# Substitutions in a nanobody against an anti-sigma factor antagonist

The target is an anti-sigma factor antagonist from the Bacteroidota/Chlorobiota group, or possibly one domain of it: MLTIDHISDGVIRLSGRFDAAQADMAMKELENVSDDTTLDFEELAYISSMGLGILIKTHKQLQEKGKVMRIINVNKHIKDVFRFTSLDKIFKIE

The starting binder is a nanobody (VHH) of 113 residues: QVQLVESGGGLVQPGRSLRLSCAASGYTLSDSIVAWYRQAPGKQRELVASIITPDYKGYADSVKGRFTISRDNGKNTVYLQMNSLKPEDTAVYYCNVIQDNYWGQGTQVTVSS

Folding the sequences together gives this model.
């Protein structure tokens, strides 16, 4: 199960498992971002192919508006997923 | 029990084509990140191609324009179409599910005149 919480202005926490079962909800939540956004992955354990696709889409949408998507607190597993897919070269991961 | 089985390898002359298949059982590939790696004798394993979504695929510079990765969810299979093969493409090719680190046993591709 995935939960998405707006913690503070421009900071969104994703918690749980970001998989295809959660995609419709996640897309609706993330399509509304329009300014610089920080995604907090502290509680995110897993991301699937569909989850990555949604992050790529969100990144492109913000980039087209001249805005930045940042990702913080990424665990080792997801960091490896980003590295193996070369998304660490596209996403701003801190 | 998860099993990835690569097939389609063989001995071919330079300039010819091969299509590799990675079929999964006990695991559904449709929501997976799948990659093809290759390893030549005495060299480190290197990433060849990856597929996240139909609209997001990656390729090593050495194979861009010659190799194409694709997925058929109905057959639970990922393909690597390898065109214009060169001797330097000679290697064992492995498919890998990145998220869960599942590997097949590999299929040998040999490109030699």
């Amino acid at each position: 199960m995935l939960t998405i919480d707006h913690i503070s202005d421009g900071v969104i926490r994703l918690s749980g498992r970001f998989d295809a079962a959660q995609a419709d909800m996640a897309m609706k939540e993330l399509e509304n971002v329009s300014d610089d956004t920080t995604l907090d992955f502290e509680e995110l354990a897993y991301i699937s192919s569909m989850g990555l696709g949604i992050l790529i889409k969100t990144h492109k949408q913000l980039q087209e508006k001249g805005k930045v998507m940042r990702i913080i607190n990424v665990n080792k597993h997801i960091k490896d997923v980003f590295r193996f897919t070369s998304l660490d070269k596209i996403f701003k991961i801190e | 029990q998860v099993q990835l089985v690569e097939s389609g390898g063989g001995l071919v002359q330079p300039g010819r084509s091969l299509r590799l298949s990675c079929a999964a059982s006990g695991y559904t590939l449709s929501d997976s990140i799948v990659a093809w790696y290759r390893q030549a004798p005495g060299k480190q394993r290197e990433l060849v191609a990856s597929i996240i979504t139909p609209d997001y695929k990656g390729y090593a510079d050495s194979v861009k324009g010659r190799f194409t990765i694709s997925r058929d969810n109905g057959k639970n299979t990922v393909y690597l179409q390898m065109n214009s093969l060169k001797p330097e493409d000679t290697a064992v090719y492995y498919c890998n599910v990145i998220q869960d680190n599942y590997w097949g046993q590999g299929t040998q591709v040999t490109v030699s005149s």

The site combines helices and loops of the target. In the binder's CDR1, D31 meets target A20, S48, S49 and M50, while I33 rests against target S49, L52 and T85. In CDR2, I52 shares that surface and reaches target L87, and Y56 covers target I56 and L87. In CDR3, I98 lies against target V81 and F84, and Q99 against target Y46.

Numbering runs sequentially along each chain and follows no antibody scheme. Every substitution is in the binder, and each mutant is compared with the baseline, the best design up to that point. All structures and outcomes here are computed predictions, plausible but untested by measurement.

## D31Y

What happens when tyrosine replaces the aspartate in CDR1?

Prediction: D31Y greatly underperforms in silico and is dropped. Binder D31 hydrogen bonds to target S48 and to the backbone of target A20 and M50, whereas the mutant cannot be placed reliably. A small carboxylate is well suited to accepting bonds from backbone amides, a role that a bulky phenol probably cannot fill.

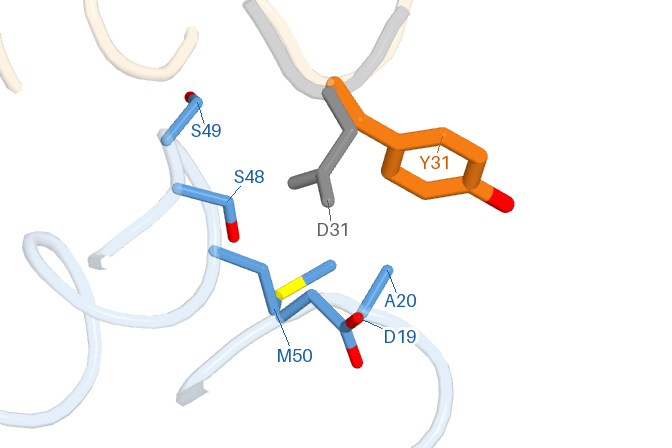
D31Y overlaid on the baseline pose near target A20, S48 and M50, with the old side chain gray, the new one orange and target residues blue. Throughout, dashed lines are the polar contacts of just the one model drawn; a bond that most other predictions lack is treated as absent in the text.

## I52V

How does shortening this CDR2 isoleucine to valine affect the design?

Prediction: I52V is predicted to improve binding and becomes the baseline. Valine keeps the backbone hydrogen bond to target S49 and the contacts with target L52 and T85, but gives up packing against target S49 and L87. Nearby, binder Y56 gains a hydrogen bond to the backbone of target T85. The smaller, still hydrophobic side chain may let the loop settle more comfortably.

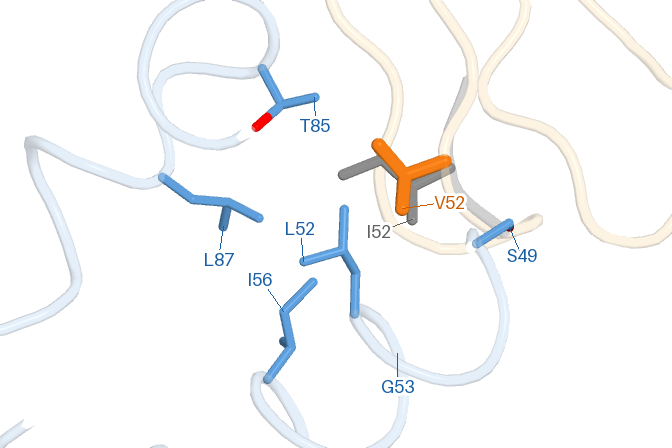
I52V beside target S49, L52, T85 and L87.

## Y56V/I98L

What follows from valine at position 56 in CDR2 and leucine at 98 in CDR3?

Prediction: Y56V/I98L is predicted to impair binding severely, so the baseline stands. Binder Y56 spans target I56, T85, L87 and I90, and binder I98 touches target F84. The mutant has no dependable binding geometry. Valine is probably too short to cover the ring's patch, though the different branching of leucine may also matter.

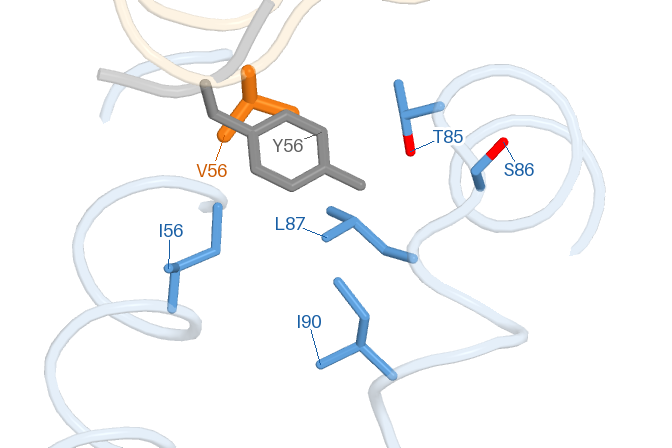
Y56V among target I56, T85, L87 and I90.

## Y56F/G58S

What if CDR2 loses a hydroxyl at position 56 and acquires one at 58?

Prediction: Y56F/G58S outperforms the baseline in silico, and both substitutions carry forward. Binder F56 loses the hydrogen bond and packing with target T85 but stays on hydrophobic target I56, L87 and I90. Where glycine made no lasting contact, binder S58 hydrogen bonds to target S86.

Target F84 also gains packing from binder framework residue L47, and its backbone bonds to binder S50. The new contacts may outweigh the lost ones, but neither substitution can be credited separately.

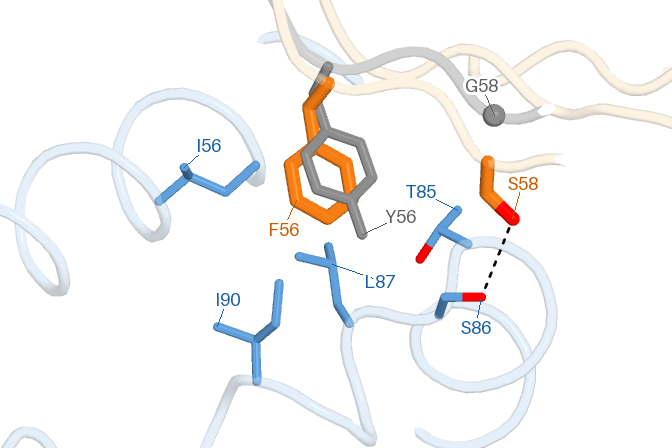
Y56F/G58S with target I56, T85, S86, L87 and I90.

## S30G/S50D

How does the binder respond when serines in CDR1 and CDR2 become glycine and aspartate?

Prediction: S30G/S50D underperforms by a wide margin in silico and is set aside. Binder S30 only grazes target S49, while binder S50 hydrogen bonds to the backbone of target F84. No convincing complex emerges for the mutant. Aspartate may bury a charge where a hydrogen bond donor fits better, and glycine may loosen CDR1.

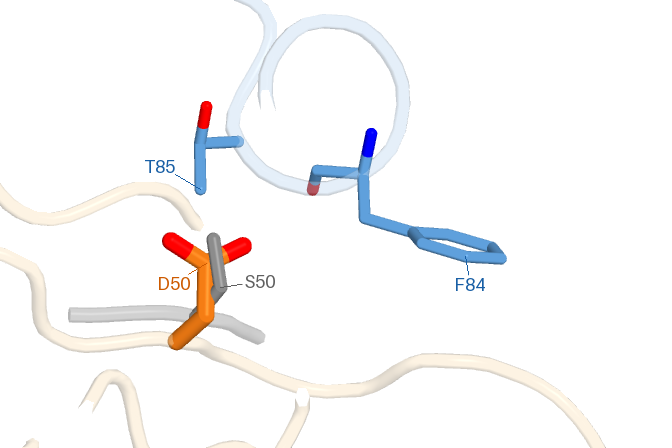
S50D next to target F84 and T85.

## D31Y/F56L

What does tyrosine at 31 do alongside leucine at 56?

Prediction: D31Y/F56L is predicted to impair binding greatly and is not kept. It removes the hydrogen-bonding carboxylate of binder D31 and the ring that covers target I56, L87 and I90, leaving the binder's position uncertain. D31Y alone is already very costly in the starting design, so this says little about leucine.

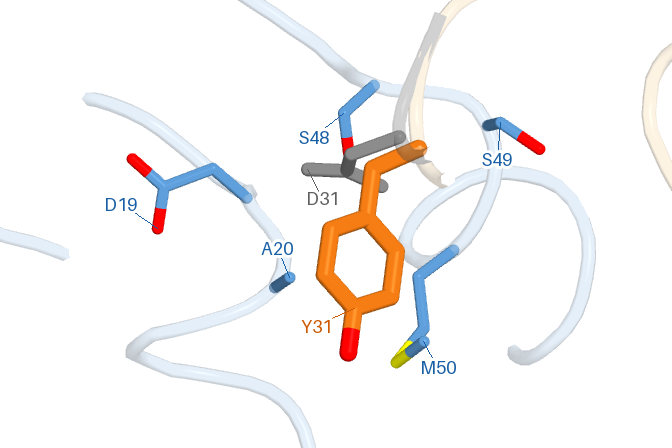
D31Y superimposed on the baseline pose, with target A20, S48, S49 and M50.

## D31N/S58V

What is the effect of an amide at 31 together with valine at 58?

Prediction: In silico, D31N/S58V underperforms heavily, and the baseline is unchanged. The mutant finds no reliable placement. Asparagine resembles aspartate in size, but being neutral it may suit the backbone of target A20 and M50 less well. Valine, meanwhile, lacks the hydroxyl with which serine can bond to target S86. Either change could be responsible.

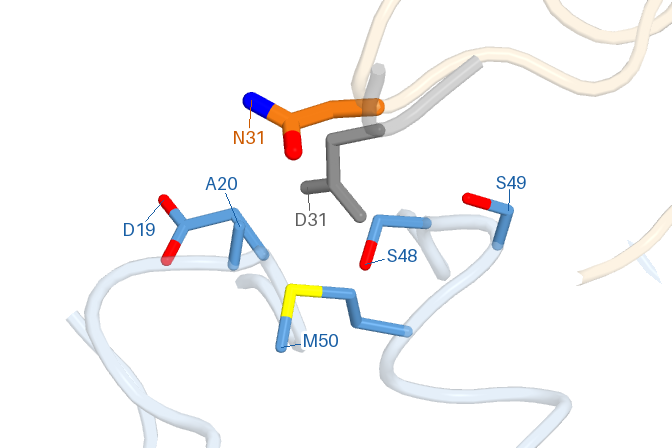
D31N near target A20, S48 and M50.

## V52T/F56M

How do threonine at 52 and methionine at 56 fare in CDR2?

Prediction: V52T/F56M is predicted to impair binding sharply and is discarded. In the baseline, binder V52 sits against target L52 and T85, and binder F56 against target I56, L87 and I90. The mutant's contacts cannot be assigned with confidence. Threonine brings a hydroxyl to a largely nonpolar spot and methionine swaps a rigid ring for a flexible chain, so both may disturb packing.

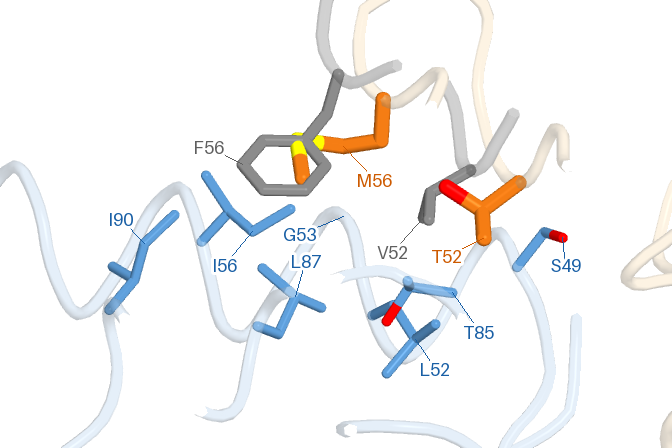
V52T/F56M facing target L52, I56, T85, L87 and I90.

## D31M/D100V

What if aspartates in CDR1 and CDR3 both turn hydrophobic?

Prediction: D31M/D100V strongly underperforms in silico, so both aspartates stay. The mutant yields no trustworthy complex. Binder D100 only brushes target Y46 at this stage, whereas binder D31 is closely hydrogen bonded. Methionine's inability to replace those bonds is the likelier cause, although the pair does not isolate it.

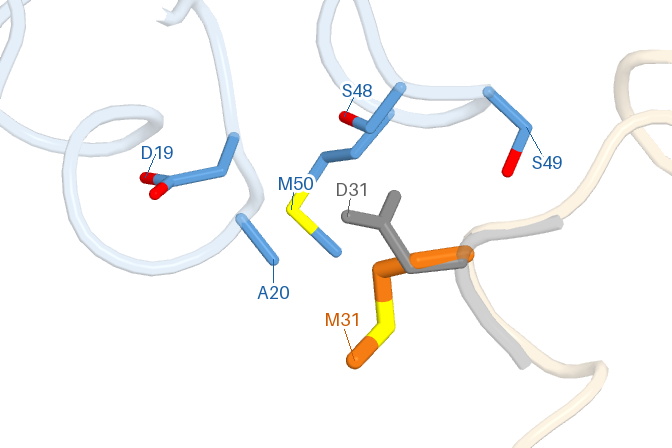
D31M beside target A20, S48, S49 and M50.

## S30E/F56M

What comes of pairing glutamate at 30 with methionine at 56?

Prediction: S30E/F56M is predicted to impair binding greatly and is rejected. Binder S30 has only a glancing contact with target S49, while binder F56 covers a hydrophobic patch. As with the earlier F56M mutant, no clear binding mode appears. That casts suspicion on losing the ring, without excluding an effect of the new charge.

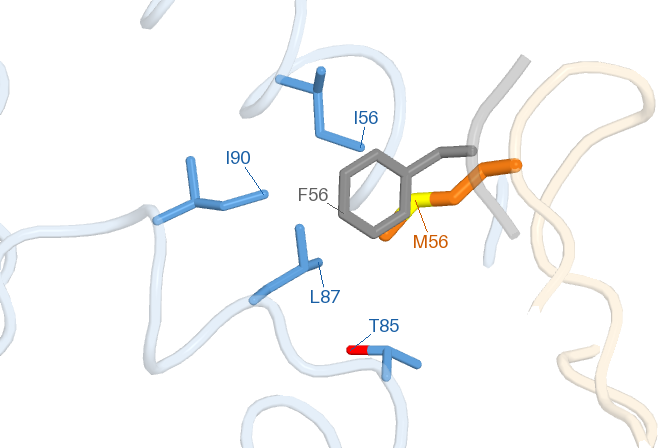
F56M among target I56, T85, L87 and I90.

## I98T

How does threonine compare with isoleucine at this CDR3 position?

Prediction: I98T underperforms in silico, and isoleucine remains. Threonine still contacts target V81 and F84, but binder I33 loses its contact with target S48, and binder Q99 its hydrogen bond to target Y46. A smaller, more polar side chain probably matches this hydrophobic surface less well and may shift the neighbouring loops.

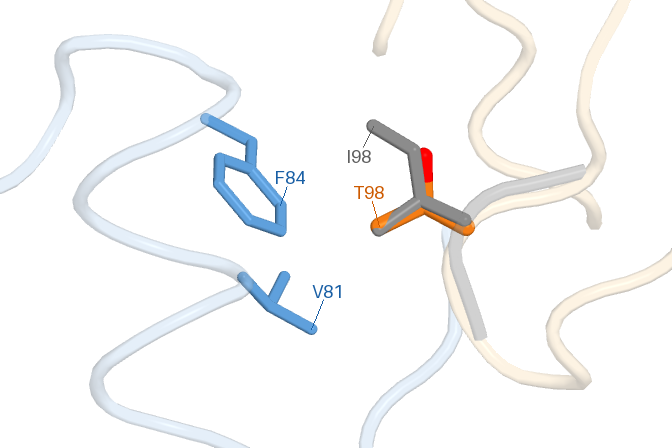
I98T against target V81 and F84.

## S32G/I33F

What happens with glycine at 32 and phenylalanine at 33 in CDR1?

Prediction: S32G/I33F is predicted to impair binding severely and goes no further. Binder I33 fits against target S48, S49 and L52, while binder S32 hardly reaches target S49. The mutant's orientation on the target is unresolved. The ring may be too large for the space, and glycine may make the loop too flexible.

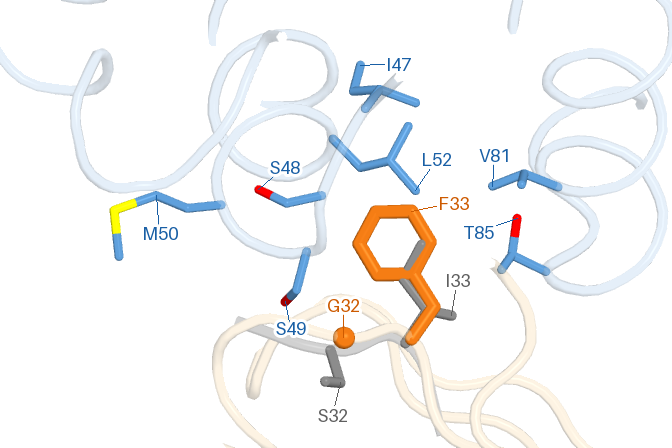
S32G/I33F overlaid on the baseline pose, with target S48, S49, L52 and T85.

## S32A/T53I

What happens with alanine at 32 in CDR1 and isoleucine at 53 in CDR2?

Prediction: S32A/T53I outperforms by a wide margin in silico and becomes the baseline. Binder A32, like the serine, only skims target S49. Binder I53 settles against target G53, which threonine scarcely reached. Glycine leaves an open spot on a helix, and a larger hydrophobic side chain plausibly fills it.

In CDR3, D100 now packs against and hydrogen bonds to target Y46. Binder Q99 trades its own hydrogen bond with that tyrosine for one from its backbone to target H77. The share due to each substitution is unknown.

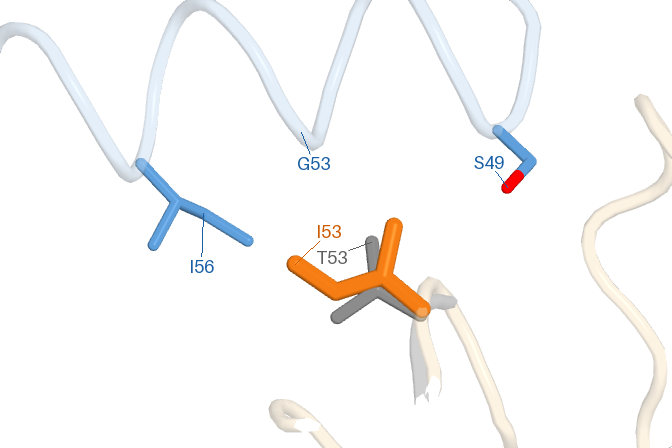
T53I near target S49, G53 and I56.

## D100N

What does neutralizing this CDR3 aspartate do?

Prediction: D100N is predicted to impair binding and is not adopted. Binder D100 hydrogen bonds to target Y46 and lies against it, but asparagine holds no steady contact with the target. The charged carboxylate is probably a better acceptor for the tyrosine hydroxyl.

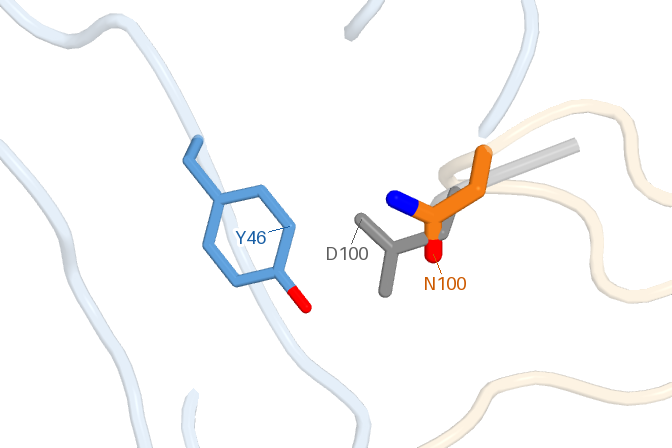
D100N beside target Y46.

## D31K/F56K

How does the interface take lysines at both 31 and 56?

Prediction: D31K/F56K underperforms drastically in silico, leaving the baseline in place. No credible bound arrangement is found. Lysine at 31 reverses the charge facing the backbone of target A20 and M50, and lysine at 56 brings charge to nonpolar target I56, L87 and I90. Both are plausible mismatches.

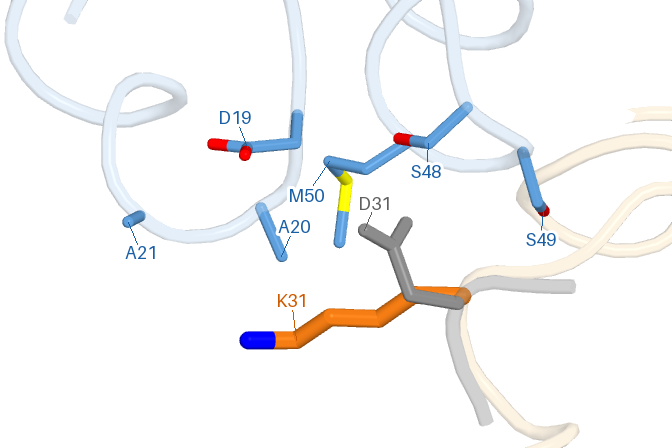
D31K laid over the baseline pose near target D19, A20, S48 and M50.

## S30R/D31Y

What if arginine at 30 accompanies tyrosine at 31?

Prediction: S30R/D31Y is predicted to impair binding greatly and is dropped. Binder R30, like serine, only grazes target S49. Binder Y31 leans on target A20 and M50 and still bonds through its backbone to target S49, but the aspartate's hydrogen bonds to target A20, S48 and M50 are gone.

Binder V52 also loses its bond to target S49, and binder D100 its hold on target Y46. Packing at 31 apparently cannot make up for the polar network.

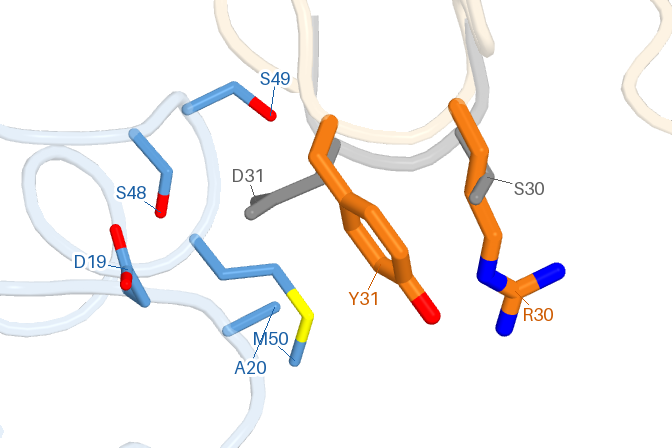
S30R/D31Y with target A20, S48, S49 and M50.

## V52Q/F56W

How do larger side chains at 52 and 56 change the picture?

Prediction: In silico, V52Q/F56W underperforms severely and is not retained. Binder V52 nestles against target S49, L52 and T85, with binder F56 on the adjacent hydrophobic patch, but the mutant cannot be positioned with any certainty. Glutamine may be too long and polar, and tryptophan, although aromatic, may be too bulky.

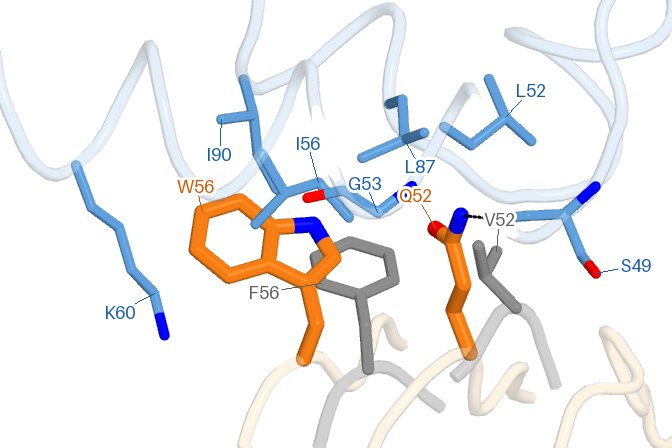
V52Q/F56W near target S49, L52, I56, L87 and I90.

## F56L/Q99R

What results from leucine at 56 combined with arginine at 99 in CDR3?

Prediction: F56L/Q99R is predicted to impair binding sharply, so the baseline holds. Binder Q99 rests on target Y46 and bonds through its backbone to target H77. The mutant gives no dependable structure of the complex. Arginine might crowd that region, or leucine might cover target I56, L87 and I90 less fully than the ring.

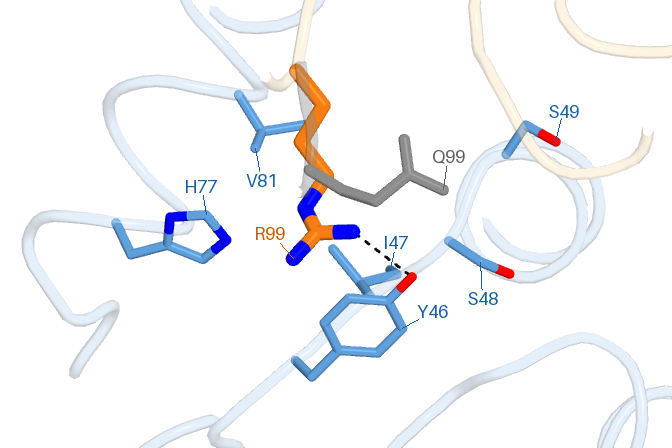
Q99R near target Y46, H77 and V81.

## S50L/S58T

What if the CDR2 serines at 50 and 58 become leucine and threonine?

Prediction: S50L/S58T underperforms in silico, and the serines stay. In this baseline, binder S50 only brushes target F84 and T85, and binder S58 target T85 and S86. Threonine is just as marginal. Leucine gains packing with target T85, as does binder D31 with target S48.

However, binder I33, L47 and I98 lose contact with target S48, F84 and V81, respectively. The added bulk may nudge the rest of the interface out of place.

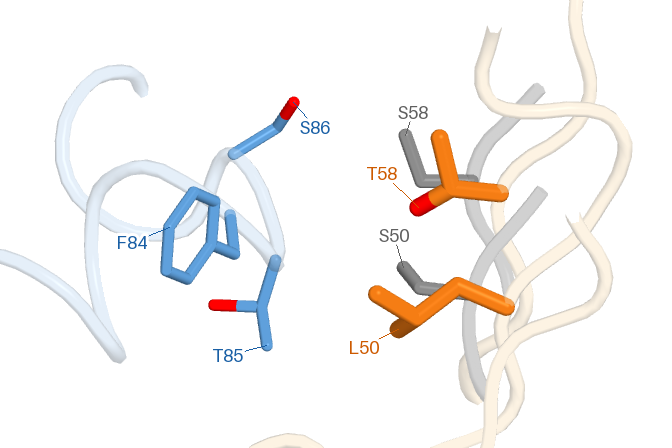
S50L/S58T beside target F84, T85 and S86.

## The resulting design

The best design overall carries S32A/I52V/T53I/Y56F/G58S. It far outperforms the starting nanobody in silico, and its interface is predicted with confidence.

Its sequence is: QVQLVESGGGLVQPGRSLRLSCAASGYTLSDAIVAWYRQAPGKQRELVASIVIPDFKSYADSVKGRFTISRDNGKNTVYLQMNSLKPEDTAVYYCNVIQDNYWGQGTQVTVSS

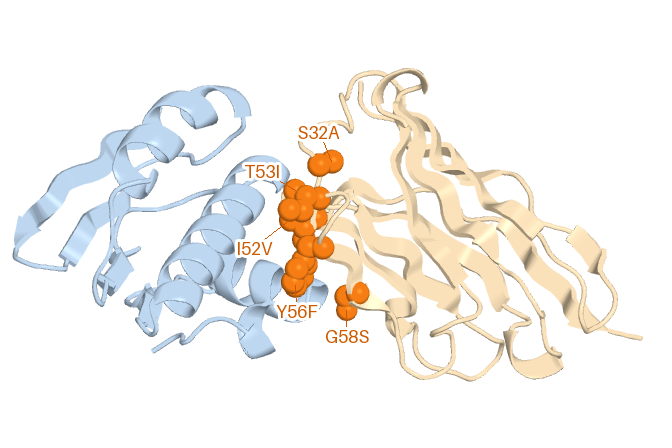
The whole final complex, with the target pale blue, the binder pale orange and side chains that differ from the start as orange spheres.

## What does this target want from a binder?

The predictions favor aspartate at binder position 31, hydrogen bonded to target S48 and the backbone of target A20 and M50. They also favor aspartate over asparagine at binder position 100, facing target Y46, with binder Q99 alongside.

The remaining interface is largely hydrophobic. Binder I33 and V52 meet target L52, binder I53 covers target G53, and binder F56 lies on target I56, L87 and I90. Binder I98 meets target V81 and F84, with framework L47 also touching the latter. Small residues at binder positions 32, 50 and 58 accompany this fit.

The clearest things to avoid, from single substitutions, are tyrosine at binder position 31, threonine at 98 and asparagine at 100. Paired substitutions argue less directly against other replacements of D31, polar residues at 52, extra bulk at 33 or 50, charge at 50, and either losing or enlarging the ring at 56.